A minibinder for a Burkholderia universal stress protein

The surface this binder covers centers on a largely hydrophobic strand of the target, a universal stress protein from Burkholderia. Helices and loops flank the strand, offering both nonpolar and charged side chains.

Target sequence, possibly one domain of the protein: MVMYERILAPIDGSTTSQHAFEVALAIAREDRAELIPLYVVEVPLVAYETPGGDPKFVYEALLKEGERLANEALATMRRAGVCGMPRVVEIDAHGDSIPGRILEEARAARCDLVVMGTHGRRGVKRLMLGSVAEHFVRISCCPVLLVPDTALHCRNPDGSRTSNPKTPS

Starting binder, 67 residues: SLLEEFAEEIARYLSASSDLNVVAYYRENGVLKKKVYGNGEPPSLYDLKDDLKKKDYVIIFVQPKKR

Folding the sequences together gives this model.
């Protein structure tokens, strides 16, 4: 039986990443592992190329969102009794894409599992995998647990509405 | 089922096009199922908390093949 010690969970505010975080949390709680939610700040190229654009303003807005998500994740972890500290990091002009930065963070923290959604906030629902997930599984230094969006693939209400209404009335 | 079909599609895609071991875990109607693609050693699946135990789900475990 494998017991994980440090789990990295990339988050981006999407429902898919939130579901993946919940799975990571459950595993970390069961294994008594440290959990590290990770938000990667990437300023879109369009912010640099749009006339009148302000990349610094976009960066600051994304950083603020990342800090909000990290604080929410930390609060959830504390309520579940799971140790760890979220990280908010950025890619730079010389860095790789988001998958490359996730790899750097996984190595630096010596993570032995990465738990991530199949799609990020830019994901197209019909694609099997988002570009981050597909790329990362091929470069990862440790096992990867992919978590699909259950709302897309688990909406199978098996007729729950009839529920036995041995209700008086 | 849609969950099984989705998990199989992803797992076949990953195992066929790369040097990866893939294990799909899915729970449908309270029944846990597992399929192994490649020569991977499947990890044990831990029980999840109440909300996730009451829902169907799929998760896919991926790791590099060893030489």

At the start, the binder's third strand pairs with the target's, I60 and V62 forming backbone hydrogen bonds to target L146 and V144. The binder's first helix lies along target M128, L129, P148 and H153 and makes polar contacts with target E134 and R138.

Structures and binding changes here are computed, not measured, and reflect how a model judges each variant's interface. Each round makes mutations in the parent, the best binder so far.

What do I59→L and P64→K do to predicted affinity? They lower it sharply. In the parent, I59 rests on target L145 and P64 grazes target S140. The model cannot place the variant reliably, so there are no new contacts to explain the drop.

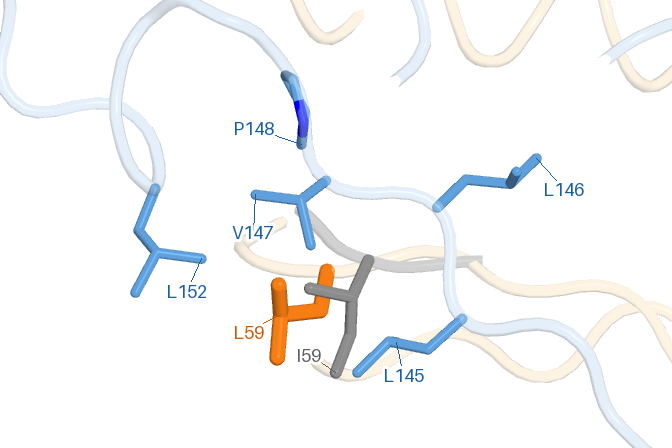
I59→L near target L145, L146 and V147, with the old side chain gray, the new one orange and target residues blue. These views use one predicted model apiece and draw its polar contacts as dashes; some don't hold up in repeat predictions, and the text doesn't count them.

How does a variant with F6→I, S17→D and Q63→E fare against the parent? It is predicted to bind far more weakly. The parent's F6 lies on target P148, its S17 hydrogen-bonds to target R138, and its Q63 meets target P143. The variant's position is too uncertain to show which change matters.

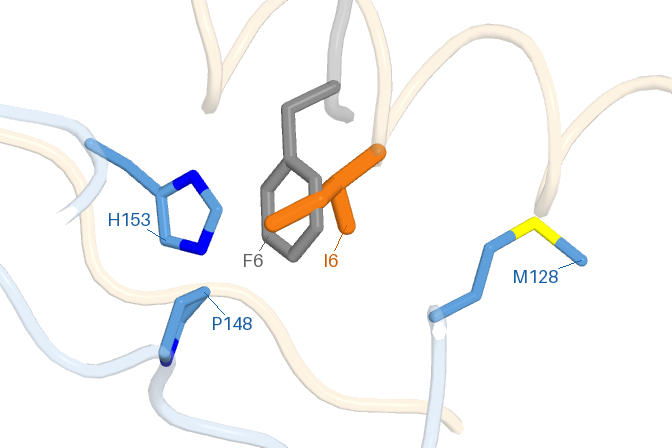
F6→I near target M128, P148 and H153, with the variant laid onto the parent's pose.

If we introduce F6→M and E9→I, does predicted binding go down? Yes, steeply. The ring on target P148 becomes a flexible chain, and the glutamate against target M128 becomes a branched hydrocarbon. Both seem plausible beside nonpolar partners, yet no dependable complex emerges.

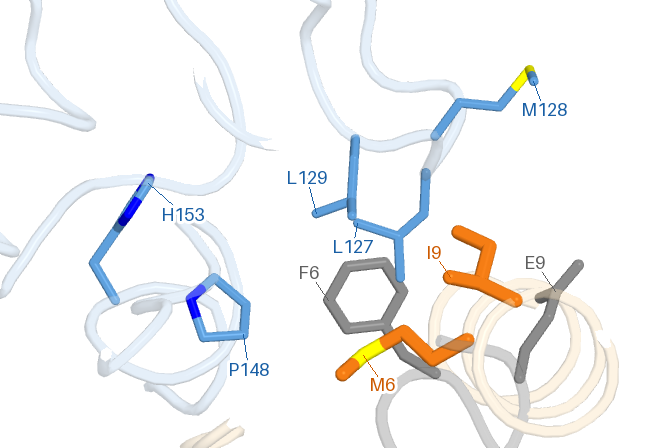
F6→M and E9→I near target M128, L129, P148 and H153.

What happens to predicted affinity with F6→I, Y46→F, L52→V and Y57→V? It falls a long way. The parent's F6, Y46 and L52 touch target P148, M1 and V23 respectively, while Y57 has no lasting partner. Every replacement is smaller, but without a trustworthy pose, lost packing is only a guess.

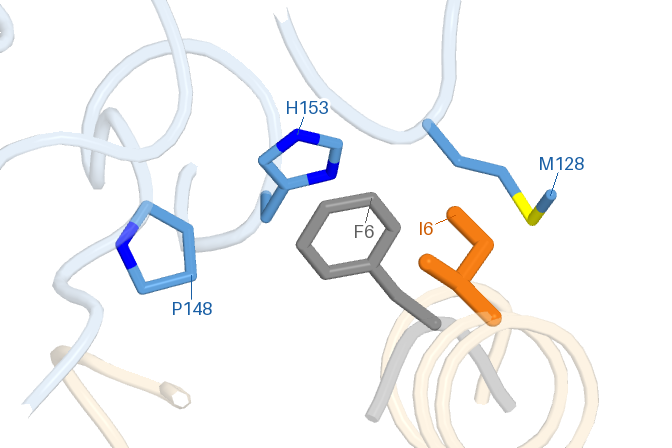
F6→I beside target M128, P148 and H153, with the variant superimposed on the parent's pose.

How does the combination of F6→I, I10→M, D56→E and I59→V compare with the parent? Its modelled binding is much worse. This alters nonpolar contacts on both the helix (F6 on target P148, I10 on target M128 and L129) and the strand (I59 on target L145). D56 only brushes target C154. Again, the variant's placement is unresolved.

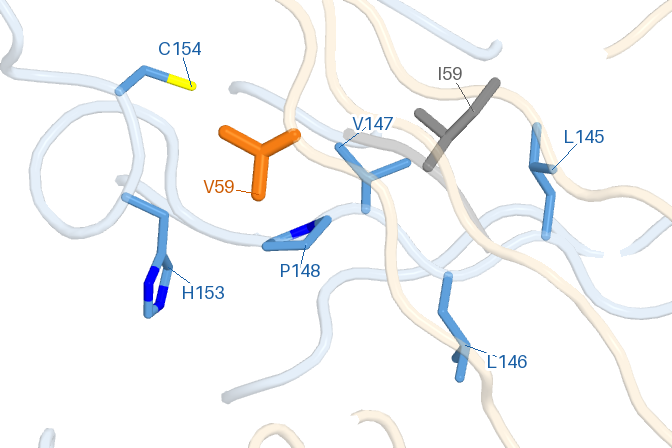
I59→V near target L145, V147 and P148, with the variant laid onto the parent's pose.

Do F6→I, A16→K and Y46→F weaken predicted binding? Yes, greatly. A16 has no stable target contact, whereas F6 and Y46 rest on target P148 and M1. The model finds no convincing arrangement. F6→I recurs in these losses, but always with other mutations, so it cannot be singled out.

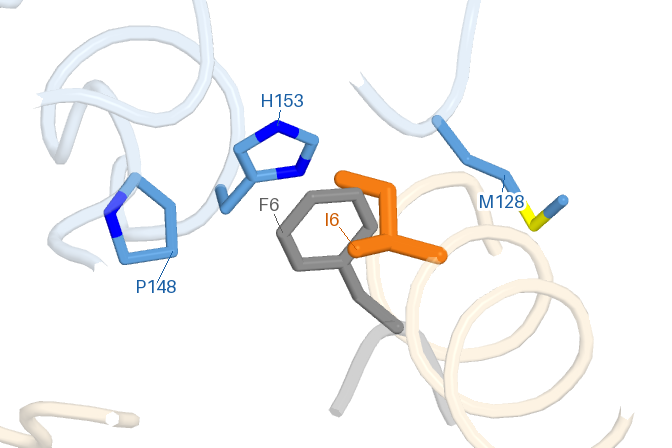
F6→I near target M128, P148 and H153, with the variant overlaid on the parent's pose.

What do L3→S, S44→P, Y46→F and I59→L do to predicted affinity? They raise it, and this variant becomes the parent. Position 59 trades target L145 for V23 and V147, suggesting that leucine's shape suits the nonpolar patch between the target's helix and strand. Without its hydroxyl, position 46 moves from target M1 to Y4. Position 3 shifts from target H153 to T150, which binder V58 now also touches, and position 44 still only grazes target V2. The credit belongs to the set, as I59→L and Y46→F have both appeared in losing combinations.

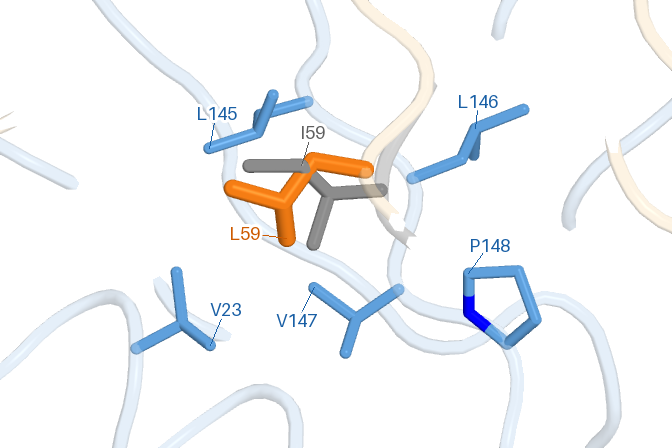
I59→L among target V23, L145 and V147.

How does a variant carrying S3→F, L14→I and L52→I fare? Its predicted binding is far below the parent's. F3 reaches target H153 instead of T150, and I14 stays on target L129. Where L52 covers target V23, A26 and I27, isoleucine keeps only I27. Binder E9, I10 and Y13 all lose target M128, which may mean that the helix sits less snugly, although S17 gains a backbone hydrogen bond with target R138.

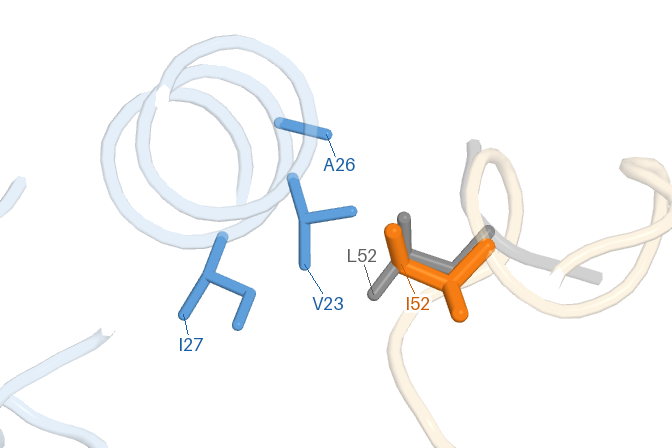
L52→I beside target V23, A26 and I27.

With L45→Y, K49→L, Y57→N and F61→R, does predicted binding go down? Yes, by a lot. The parent's K49 forms a salt bridge with target D31 and a hydrogen bond to the backbone of target V2, which leucine's side chain cannot do. F61 covers target P143 and L145, a nonpolar spot probably ill suited to arginine. Y57 lies on target V23, and L45 skims target V2. With no reliable pose, these explanations remain inferences.

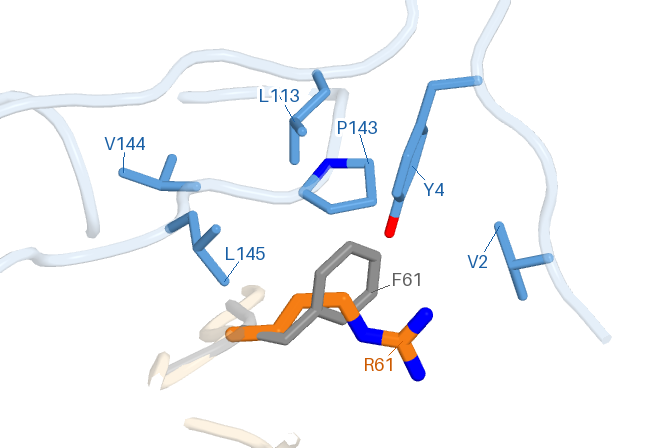
F61→R near target Y4, P143 and L145.

What is the effect of S17→D and P64→K on predicted affinity? It rises, and both mutations pass into the new parent. Aspartate turns the hydrogen bond with target R138 into a salt bridge. Where proline only grazes target S140, lysine lies along target R138 and I139 and hydrogen-bonds to the R138 backbone. Engaging that arginine through both charge and backbone plausibly explains the gain, though neither mutation is tested alone.

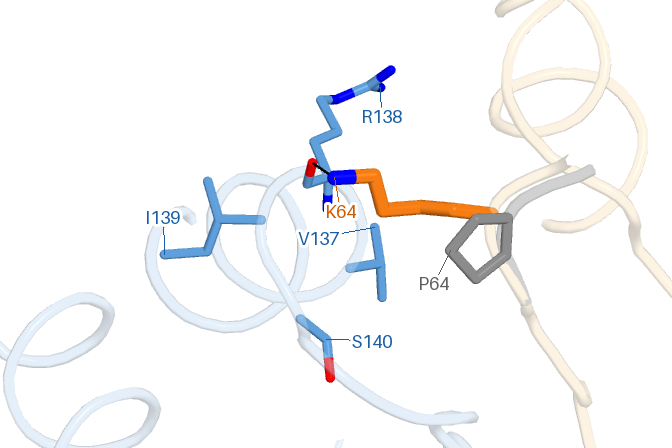
P64→K beside target R138, I139 and S140.

How do F46→L, I60→M and K64→A fare against this parent? Predicted binding is worse. Alanine gives up the lysine's hold on target R138 and I139 and scarcely reaches target V137, one likely cost. L46 keeps target Y4 but swaps L145 for I27, while M60 preserves the strand pairing and adds target P148. The helix gains some contacts, but its Y13 loses target M128 and L129.

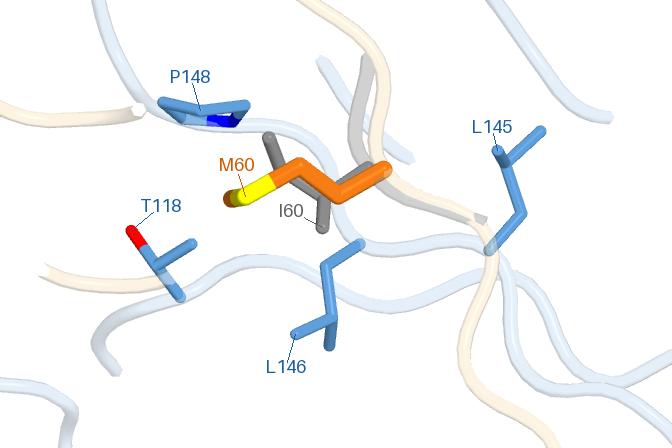
I60→M near target L145, L146 and P148.

If we make F6→Y, L14→M, L52→F and V62→K, does predicted binding drop? Yes, severely, and the binder shifts on the target. V62 packs against target V137 and pairs with the V144 backbone; lysine loses both and bonds to the backbone of target R138 instead. Binder V58 now pairs with target L146, suggesting that the strand has slipped. F52 loses target A26. New hydrogen bonds from Y6 to target M128 and H153, and M14's added reach to target V137 and R138, apparently do not compensate.

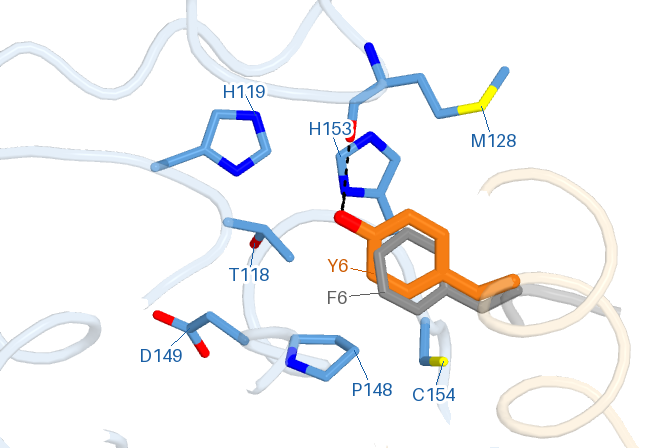
F6→Y near target M128, P148 and H153.

What do L45→F, D50→N, Y57→M and Q63→R do to predicted affinity? They lower it greatly. N50 removes a negative charge near target E30, but the backbone hydrogen bond to that residue goes too. M57 leaves target V23, F45 finds no steady partner, and R63 stays on target P143. Binder I10, F46 and K49 also lose contacts, so the cost may be spread across the interface.

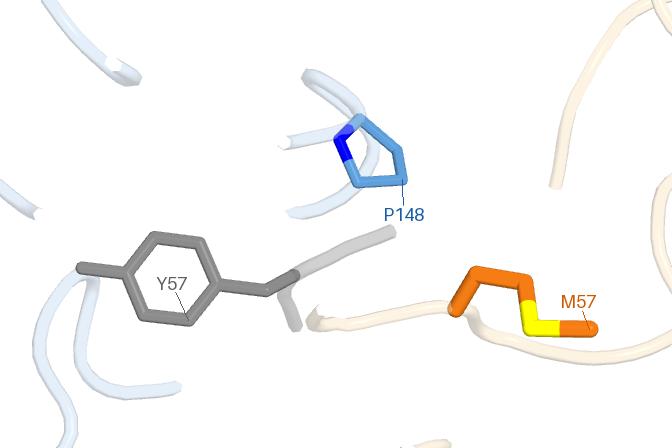
Y57→M with target P148 drawn, and the parent laid onto the variant's pose.

How does the variant with L2→E and V31→K compare? Its predicted binding is about equal, and the parent stays. Position 2 only brushes target H153 either way, and position 31 has no persistent target contact. Such peripheral sites can probably carry charge because they bury little against the target.

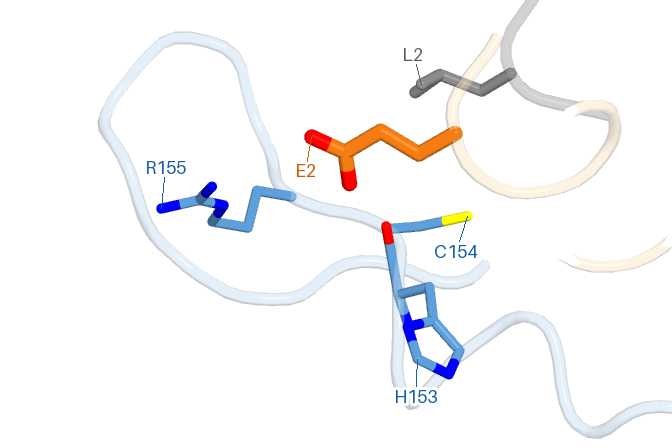
L2→E near target H153, C154 and R155.

Does predicted binding go down with L52→A and I60→L? No, it holds steady, and the parent is kept. Alanine abandons target V23, A26 and I27, and binder K49 loses its salt bridge and hydrogen bond. L60 retains the backbone bond to target L146 but not the side-chain packing. New contacts from binder P44, L48 and L59, to target V2, V23 and L145 respectively, may make up the difference. Lost packing at position 52 therefore seems insufficient to explain the earlier drops.

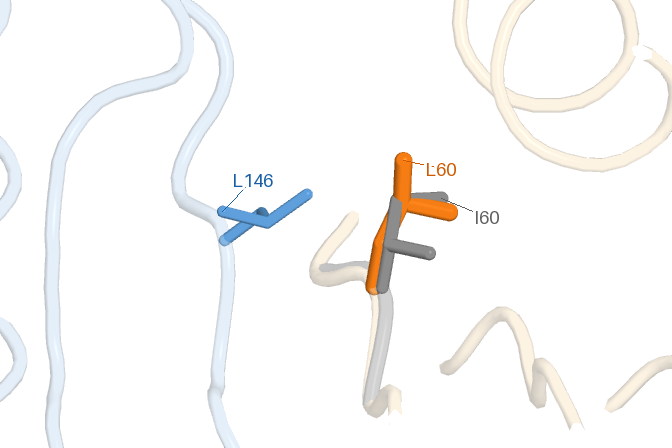
I60→L beside target L146.

What happens to predicted affinity with F6→I, V23→A and Q63→E? It rises, and all three mutations are carried forward. I6 keeps target P148 and H153 and exchanges M128 for T150. E63 stays on target P143, and the binder's position 23 has no steady target contact before or after. Binder L45 gains target L145, while F46 loses target Y4. These exchanges do not clearly explain the gain. F6→I, S17→D and Q63→E, which together fare so poorly on the starting binder, are now all present, so their effect seems to depend on the surrounding sequence.

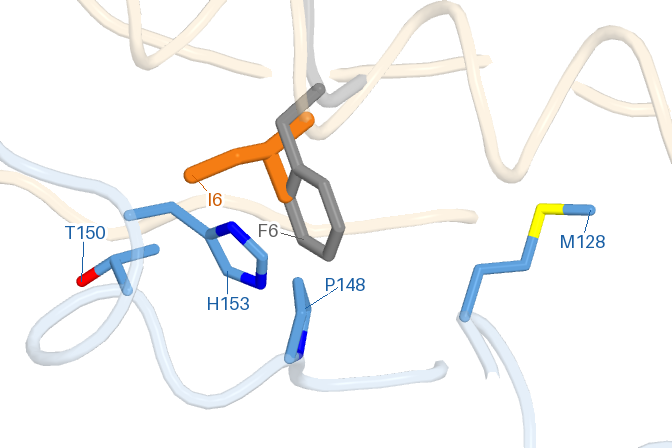
F6→I among target M128, P148, T150 and H153.

How do E9→G, L20→I, L45→S and D50→P fare against the parent? The variant is predicted to bind less well. Glycine has no side chain to rest on target M128 and may loosen the helix, whose Y13 also loses M128. Small, polar S45 gives up target L145, and I20 loses faint contact with target V137 and R138. P50 packs against target E30 but lacks the amide hydrogen to donate a backbone hydrogen bond.

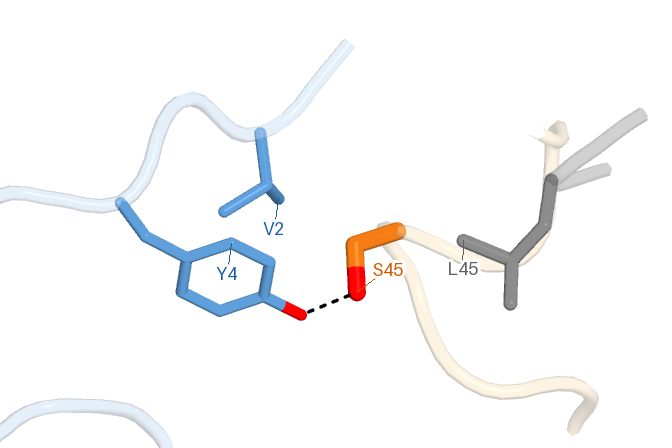
L45→S near target V2 and Y4, with the parent laid onto the variant's pose.

Do E28→R and Y57→T reduce predicted binding? Yes, and the parent stands. The binder's position 28 has no steady target contact with either charge. Threonine loses the tyrosine's contact with target V23, and binder K49 and D50 lose their hydrogen bonds to target V2 and E30. The ring may help seat this stretch, though the charge reversal could also contribute.

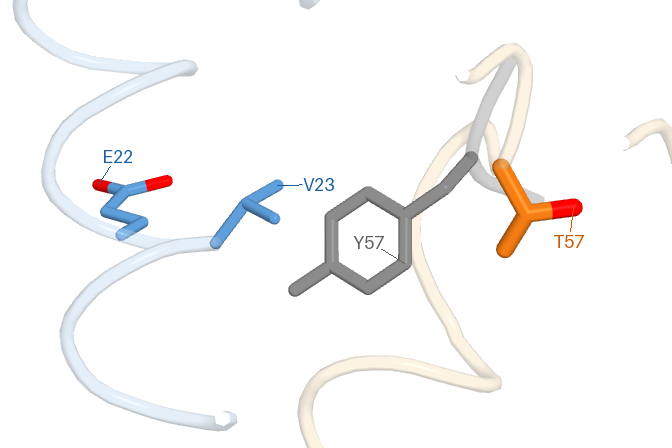
Y57→T near target E22 and V23.

The best design overall carries L3→S, F6→I, S17→D, V23→A, S44→P, Y46→F, I59→L, Q63→E and P64→K. It has a confidently modelled interface and is predicted to bind far better than the starting binder.

Final sequence: SLSEEIAEEIARYLSADSDLNVAAYYRENGVLKKKVYGNGEPPPLFDLKDDLKKKDYVLIFVEKKKR

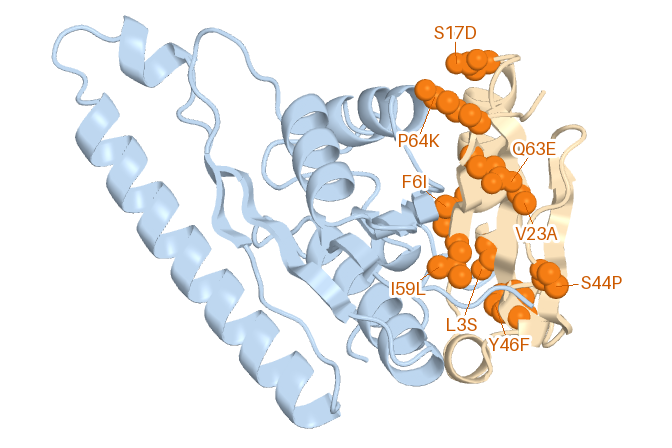
The final complex, with the target pale blue, the binder pale orange and side chains that differ from the start as orange spheres.

For this target, the predictions favor a hydrophobic binder strand paired with target V144 and L146. Binder L59 meets target V23 and L145, F61 covers target P143 and L145, and V62 rests on target V137. Position 60 keeps its backbone bond with isoleucine, leucine or methionine.

Alongside, they favor a helix with nonpolar I6, I10 and L14 over target P148 and L129, with E9 and Y13 on target M128 and Y13 hydrogen-bonded to target E134. Around target R138, they favor an acid at binder position 17 and a lysine at 64. On the opposite flank, the best design keeps L45 on target L145, Y57 on target V23, and K49 paired with target D31, though that salt bridge and the packing of L52 appear replaceable.

The predictions argue against positive charge at binder positions 61 and 62, shortening K64 or L45, removing the ring of Y57, and glycine at position 9. Each of these comes from mutations made together, so it is a lead to test singly.